Mutations in an antibody Fv against an ACB domain-containing protein

The target was an ACB domain-containing protein from sordariomyceta, possibly a single domain of it: MTAFEDAVKDSKKLTSKPSNDDLLELYGLYKVATGEDISKAENPGTFDLKGKAKKRAWQKIVDEGISQEQAQERYVKLVEEMKTKYGYDADKVPEAVGSS

The starting Fv, numbered sequentially along each chain, was: VH: QVQLQQSDAELVKPGASVKISCKASGYTFTSFSMHWVKQKPEQGLEWIGYINIDDGSAKYNEKFKGKATLTADKSSSTAYMQLNSLTSEDSAVYFCKMGPIGYWGQGTTLTVSS VL: DIVMTQSQKFMSTSLGNRVSVTCKASQNVGNLLAWFQQKPGQSPKTLIYSASFRASGVPDRFTGSGSGTDFTLTINNVQSEDLAEYFCQQNLRSPYTFGGGTKLEIK

The two are predicted to dock like this:
Amino acid sequence: MTAFEDAVKDSKKLTSKPSNDDLLELYGLYKVATGEDISKAENPGTFDLKGKAKKRAWQKIVDEGISQEQAQERYVKLVEEMKTKYGYDADKVPEAVGSS
Amino acid sequence: QVQLQQSDAELVKPGASVKISCKASGYTFTSFSMHWVKQKPEQGLEWIGYINIDDGSAKYNEKFKGKATLTADKSSSTAYMQLNSLTSEDSAVYFCKMGPIGYWGQGTTLTVSS
Amino acid sequence: DIVMTQSQKFMSTSLGNRVSVTCKASQNVGNLLAWFQQKPGQSPKTLIYSASFRASGVPDRFTGSGSGTDFTLTINNVQSEDLAEYFCQQNLRSPYTFGGGTKLEIK
């Protein structure tokens, strides 16, 4: 199991809800870290504010020009910060993360 | 600036209940859990539990289940801890703490007089 | 429960010295360890989180090191205001247990 796979599991065991900014950054990093192609993504509807924010967060990471491996490393680091900031419980039953 | 203001010291009789408040300011109240900690000179620090402010759920140290009840009022940015069936073993200073490693309240001294 | 052990309850030192406060976890806690300082008559203050990161406003003479089960808080160039009790706490799993504390005295 890679550090990235561990971080994905850990992100579902936080004990408080992260800020929208942190969730959006984590989402953008995840999409690049898994190798998804933003040019093939559906455009969000005119009134889909959450979908628009998510696609902007993904595009931001794409625009940085980082590799899939670099995105995985940043994802791991962000989750480590979030575990401290928002709290973590290794025994928590993972919740469904809307950003995944 | 972050501030956690706790309610005043309490002197109570055995068998009573007490409700300690912790009013938060200077941050987004719902973005952090509120933790509660007990301190006695001989026993050091004990973690009591936390409340997730966003959904109102609480997690307790098994030692304090039935003793402590954690609640919060989002509209007043105030967390509460109720302690029931008080005994002299409950005499301590109680702290609220913003999240797992954040700011601490000033403490509330509880004295249970026999 | 994860037991956090601070083997030295008291330590004495002189101004300007280096001291190390140790904390041992009964299970691997990764880097999810915090250090707190409590001066006499005051509430605790966060010094170190995630084993090695200083909280805002904490002087750089305080450093945290270690991972897994063995952790150290090092205080370089000890100052008179460092007279306090120091606690570790694991943040890996509930109950989030504290060490028993180490009181630092200045000779």

All structures and binding outcomes below are model predictions, not measurements.

(1) The first mutant carried heavy-chain P100->G, in CDR-H3, where the proline lay against target G87. Relative to the parent sequence, the mutation weakened the predicted interaction. Glycine only grazed target T84 through G87, and heavy-chain I101 lost contact with target T84, although heavy-chain K59 gained a salt bridge to target D89. Removing the ring probably loosened the CDR loop.

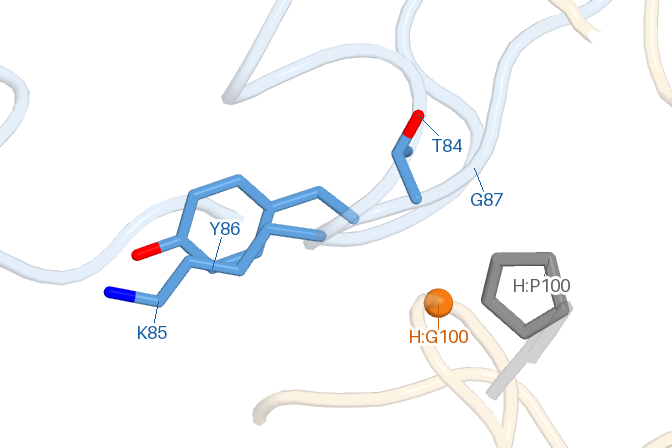
Heavy-chain P100->G beside target T84 through G87, with the old side chain in gray, the new one in orange and target residues in blue. The close-ups each come from a single predicted structure, whose polar contacts are dashed; some don't hold up in repeat predictions, and the text doesn't count them.

(2) Heavy-chain D54->L replaced a CDR-H2 aspartate that rested on target K17. The modelled complex was likely looser than that of the parent sequence. Leucine kept the contact, and heavy-chain K59 paired with target D89. A negative charge may suit the neighbouring lysine better than a hydrocarbon does.

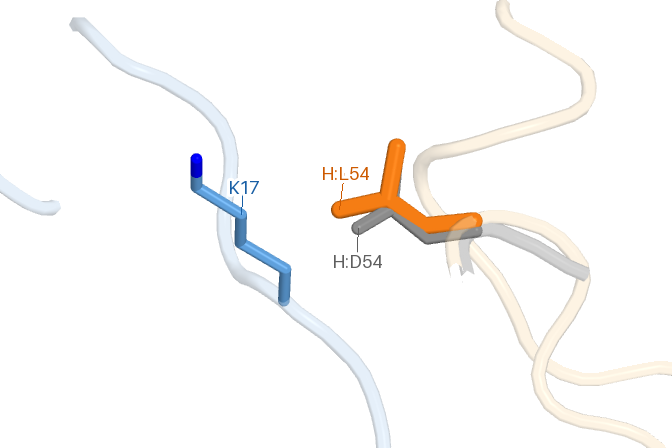
Heavy-chain D54->L with target K17.

(3) In light-chain S50->D + S94->N, the original S50 (CDR-L2) hydrogen-bonded to target T84, while S94 (CDR-L3) only brushed target D89. Swapping in the pair left the Fv a weaker predicted binder. No reliable pose emerged, and the mutations could not be separated, though an aspartate near target E80 might be repelled.

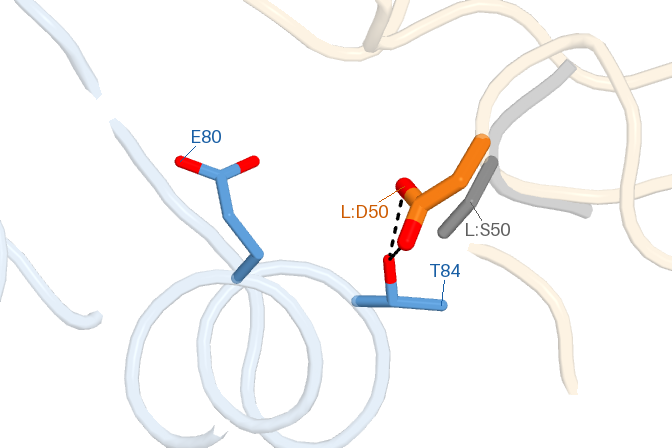
Light-chain S50->D with target E80 and T84.

(4) Light-chain Y49->F + R93->D altered a framework tyrosine lying on target T84 and a CDR-L3 arginine that touched target A90 and formed a salt bridge with target D91. Against the parent sequence, this mutant lost heavily on predicted affinity. Its placement was uncertain. Charge reversal opposite target D91 was a plausible cause, but was not tested alone.

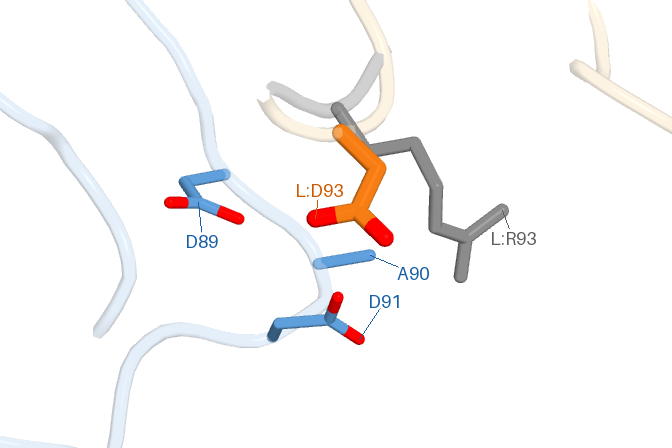
Light-chain R93->D with target D89, A90 and D91.

(5) Heavy-chain N52->T + P100->F changed the CDR-H2 asparagine that hydrogen-bonded to the backbone of target T15, and the proline on target G87. The mutations made the computed interaction much weaker, and no dependable structure resulted. Threonine may have been too short for the bond, or phenylalanine too bulky for the proline's place.

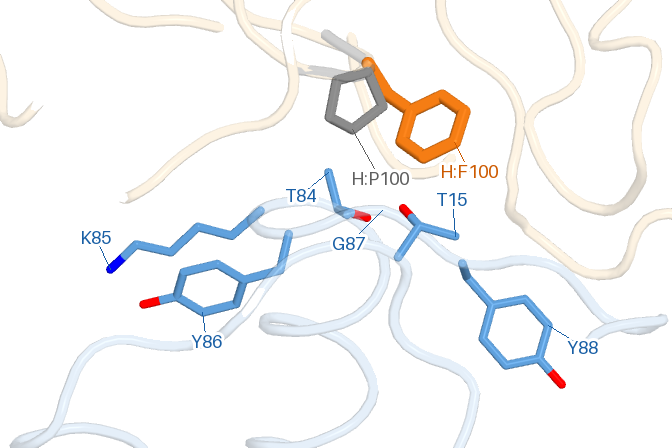
Heavy-chain P100->F, laid onto the parent pose, with target T15 and T84 through Y88.

(6) Heavy-chain P100->I + light-chain Y96->L replaced that same proline and a CDR-L3 tyrosine hydrogen-bonded to the backbone of target Y88. The complex was predicted to be far looser than with the parent sequence, and its geometry was unresolved. Isoleucine lacks proline's backbone constraint and leucine cannot make the side-chain hydrogen bond, so either could have contributed.

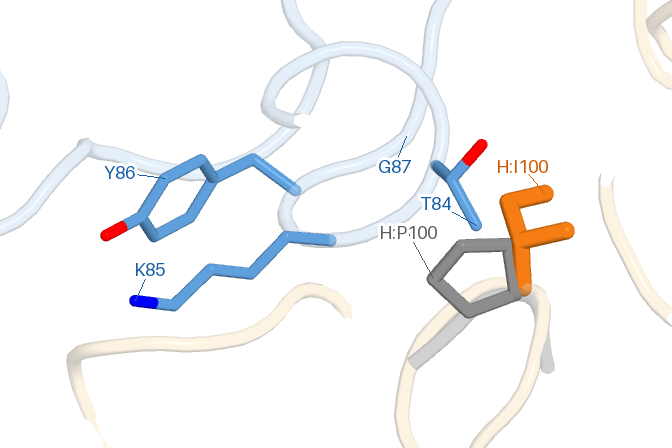
Heavy-chain P100->I with target T84 through G87.

(7) Light-chain S50->D + Y96->R exchanged the hydrogen-bonding partners of target T84 and the target Y88 backbone. The swap was expected to leave a much weaker binder. The mutant could not be placed with confidence. Putting charges at these neutral polar sites may have been costly, but their separate effects were unknown.

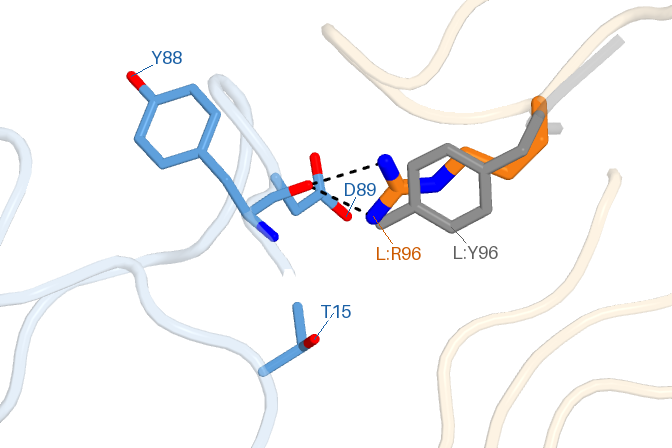
Light-chain Y96->R with target T15, Y88 and D89.

(8) Light-chain L92->I changed a CDR-L3 leucine that contacted target Y88 and A90 and shared a backbone-to-backbone hydrogen bond with the latter. The mutant beat the parent sequence on predicted affinity and replaced it. Isoleucine kept the bond and the Y88 contact but no longer packed against A90, while heavy-chain N52 gained contact with target S16. Branching close to the backbone may have steadied the bonded conformation.

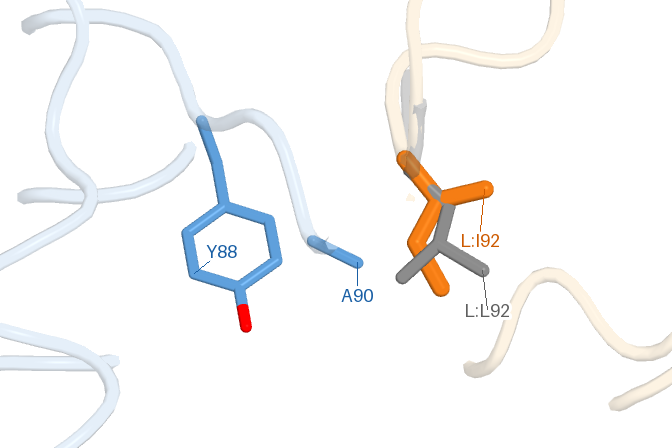
Light-chain L92->I with target Y88 and A90.

(9) Heavy-chain P100->Q was made in the new parent sequence, where the proline touched target Y86 and G87. It weakened the modelled interaction. Glutamine stayed on G87 and hydrogen-bonded to the target Y88 backbone, and light-chain S94 bonded to target D89. However, packing on Y86 was lost, as was the heavy-chain N52 contact with target S16. The added bonds apparently did not make up for proline's shape and rigidity.

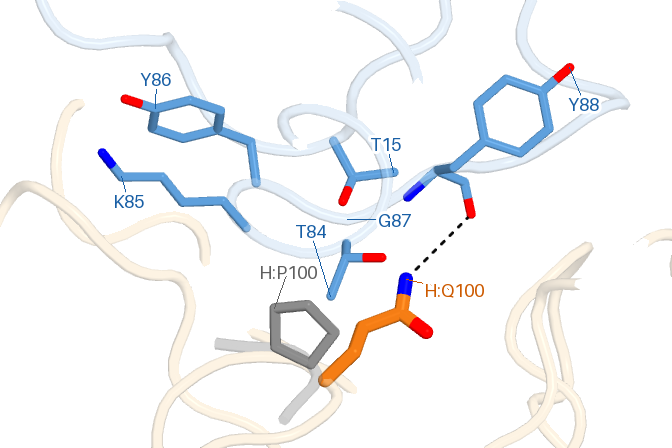
Heavy-chain P100->Q with target T15 and T84 through Y88.

(10) Heavy-chain P100->D put an acid in place of the ring on target Y86 and G87. The predicted complex was much looser than that of the parent sequence. Aspartate only skimmed target K83, T84, G87 and Y88. Light-chain R93 and S94 gained contacts with target A90 and D89, respectively, but heavy-chain N52 left target S16. Beyond losing the ring, a negative charge probably sat badly near the carbonyls at the end of the target helix.

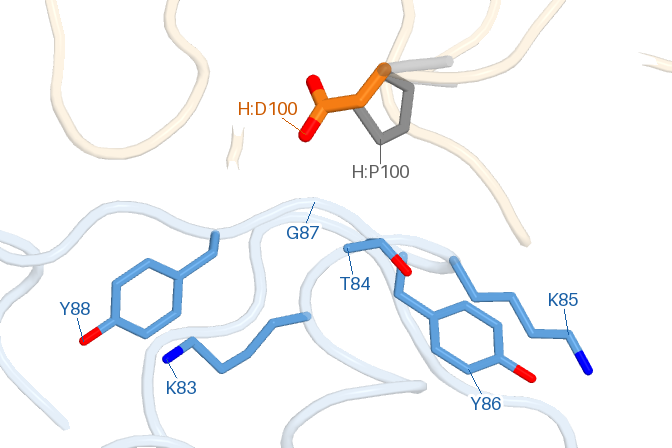
Heavy-chain P100->D with target K83 through Y88.

(11) Heavy-chain Y50->G + light-chain S50->D removed a CDR-H2 ring lying on target T15 and the serine bonded to target T84. Together they left the Fv a far weaker predicted binder, without a trustworthy pose. Glycine may have left a cavity. Every mutant containing light-chain D50 had fared poorly, though always alongside another mutation.

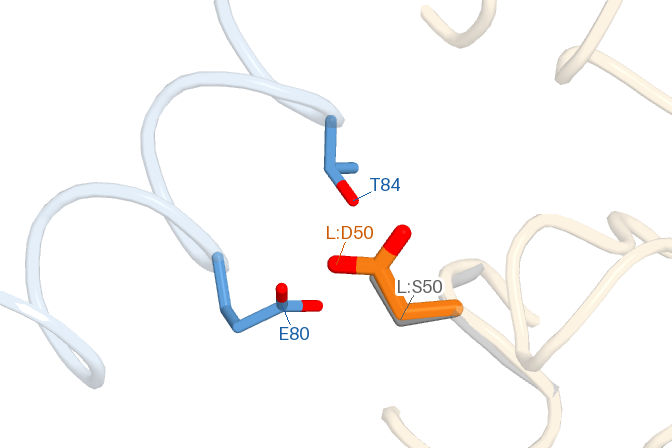
Light-chain S50->D, laid onto the parent pose, with target E80 and T84.

(12) Heavy-chain S31->M lengthened a CDR-H1 residue that lay only loosely against target S16, K17 and Y86. The mutant roughly tied with the parent sequence on computed affinity and was not kept. Methionine merely grazed target S19, suggesting that hydrophobic length alone added little here.

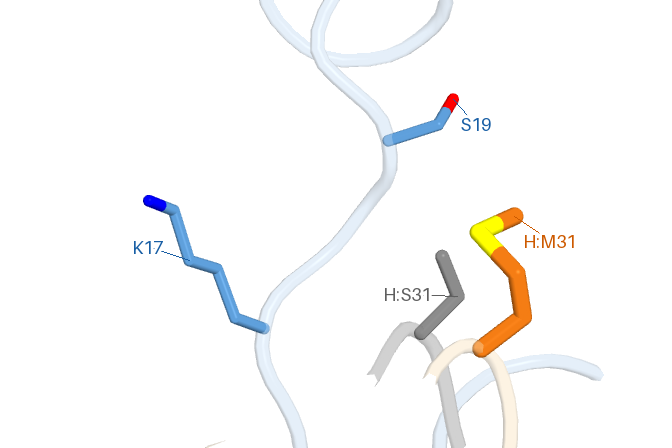
Heavy-chain S31->M with target K17 and S19.

(13) Light-chain Y96->F removed the hydroxyl bonded to the target Y88 backbone. Relative to the parent sequence, the predicted interaction became weaker. Phenylalanine rested on target D89 instead, and heavy-chain N52 left target S16. Heavy-chain S31 and D54 gained contacts with target S16 and K17, respectively, and light-chain S94 with target D89. These gains apparently did not offset the missing tyrosine bond.

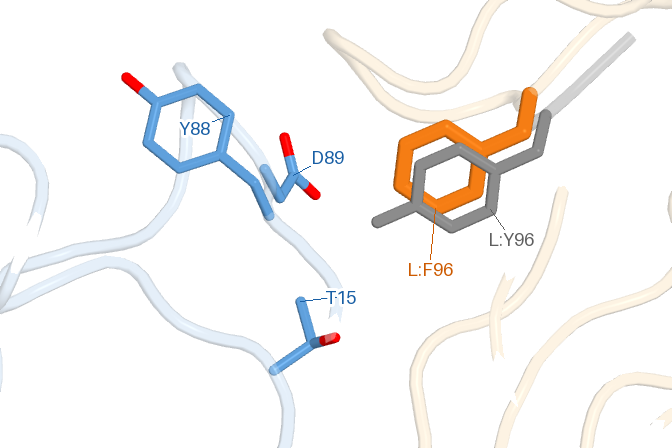
Light-chain Y96->F with target T15, Y88 and D89.

(14) Heavy-chain S31->Y + Y50->T changed the serine near target S16, K17 and Y86 and the tyrosine on target T15. The modelled complex was far looser than with the parent sequence. Y31 reached target S19 and heavy-chain K59 paired with target D89, but T50 made no lasting contact. Lost packing on T15 was the likelier cause, although neither mutation was isolated.

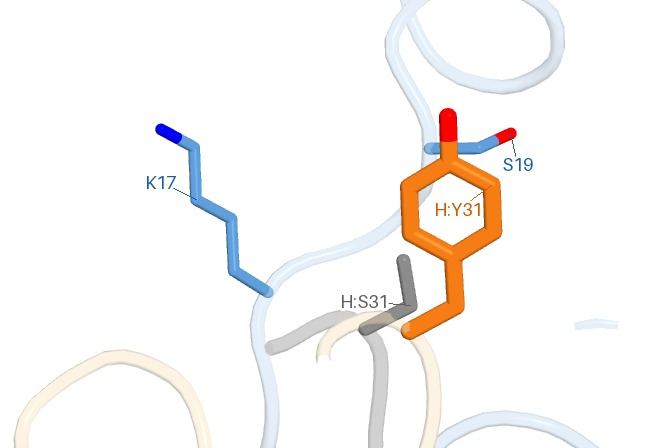
Heavy-chain S31->Y with target K17 and S19.

(15) Heavy-chain S31->E + G99->P replaced that loosely engaged serine and a CDR-H3 glycine with no persistent target contact. Swapping in both made the Fv a much stronger predicted binder, and this mutant became the parent sequence. E31 lay on target S19, P99 and heavy-chain F32 both met target Y86, and heavy-chain S33 hydrogen-bonded to target S16. Heavy-chain N52 left target S16, and light-chain I92 left target Y88. Proline may have stiffened CDR-H3, and glutamate may have suited the vicinity of target K17, but the credit could not be divided.

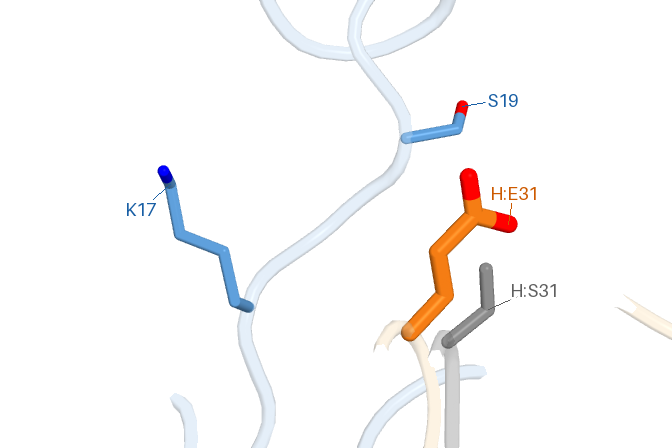
Heavy-chain S31->E with target K17 and S19.

(16) Heavy-chain E31->M + light-chain Y49->M replaced the residues resting on target S19 and T84, respectively. Against the parent sequence, the mutant lost by a wide margin on predicted affinity. M49 still touched T84, but M31 made only glancing contacts. Heavy-chain P99 left target Y86 and heavy-chain I101 left target T84 and K85, despite gains elsewhere, including heavy-chain P100 on target K85. Either mutation may have unseated CDR-H3.

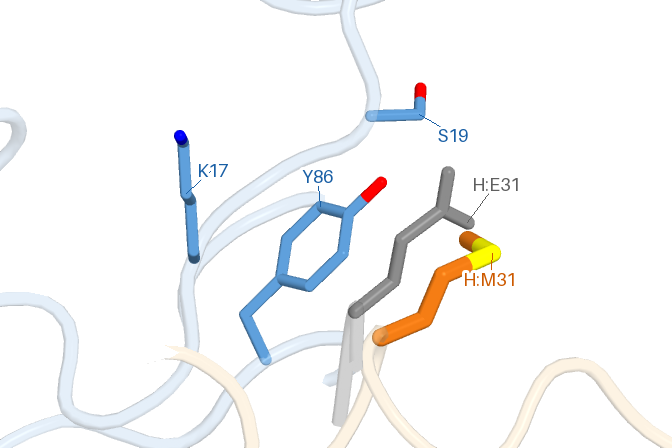
Heavy-chain E31->M with target K17, S19 and Y86.

(17) Heavy-chain Y50->F took the hydroxyl from the ring on target T15. This made the computed interaction much weaker. The ring stayed on T15, but heavy-chain N52 lost its bond to that residue's backbone. Heavy-chain D54 and K59 gained salt bridges to target K17 and D89, respectively, and light-chain I92 returned to target Y88. The hydroxyl may have helped position N52, though the contacts did not fully explain so large a loss.

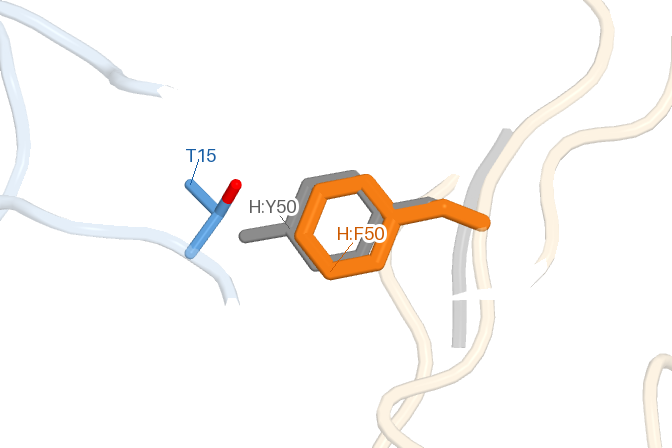
Heavy-chain Y50->F with target T15.

(18) Heavy-chain E31->P replaced the glutamate on target S19. The complex was predicted to be far looser than that of the parent sequence. Proline lay on target K17, which heavy-chain D54 no longer touched, and heavy-chain S33 lost its hydrogen bonding to target S16. Heavy-chain N52 and light-chain I92 regained their contacts with target S16 and Y88. Proline may have distorted CDR-H1, so the loss need not have reflected the missing charge alone.

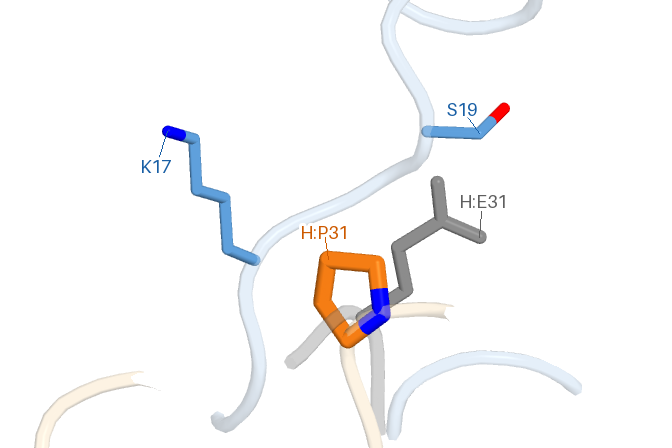
Heavy-chain E31->P with target K17 and S19.

The best design overall was mutant 15, carrying heavy-chain S31->E + G99->P and light-chain L92->I. It had a confidently modelled interface and was predicted to bind far better than the starting Fv.

Its sequence was: VH: QVQLQQSDAELVKPGASVKISCKASGYTFTEFSMHWVKQKPEQGLEWIGYINIDDGSAKYNEKFKGKATLTADKSSSTAYMQLNSLTSEDSAVYFCKMPPIGYWGQGTTLTVSS VL: DIVMTQSQKFMSTSLGNRVSVTCKASQNVGNLLAWFQQKPGQSPKTLIYSASFRASGVPDRFTGSGSGTDFTLTINNVQSEDLAEYFCQQNIRSPYTFGGGTKLEIK

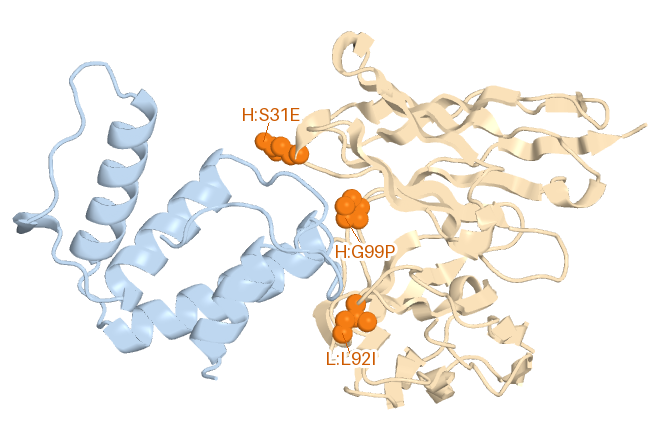
The whole final complex, with the target in pale blue, the Fv in pale orange and side chains that differ from the start as orange spheres.

At the target's helix end, K83 through Y86, the predictions favored nonpolar packing from heavy-chain F32, P99, P100 and I101 and light-chain L32 and Y49, with light-chain S50 bonded to target T84. Along the target loop from T15 to S19, they favored heavy-chain Y50 with its hydroxyl, hydrogen bonds from heavy-chain S33 and N52, and acidic residues at heavy-chain 31 and 54. Along target Y88 through D91, they favored the light-chain Y96 hydroxyl, the backbone bond of light-chain I92, light-chain S94 facing target D89 and a positive light-chain R93 facing target D91.

The predictions argued against replacing heavy-chain P100, removing the hydroxyl from heavy-chain Y50 or light-chain Y96, and placing proline at heavy-chain 31 or leucine at heavy-chain 54. Aspartate at light-chain 50 or 93 was also disfavored, though only in combined mutants. Extra salt bridges or hydrogen bonds did not rescue mutants that disturbed these positions.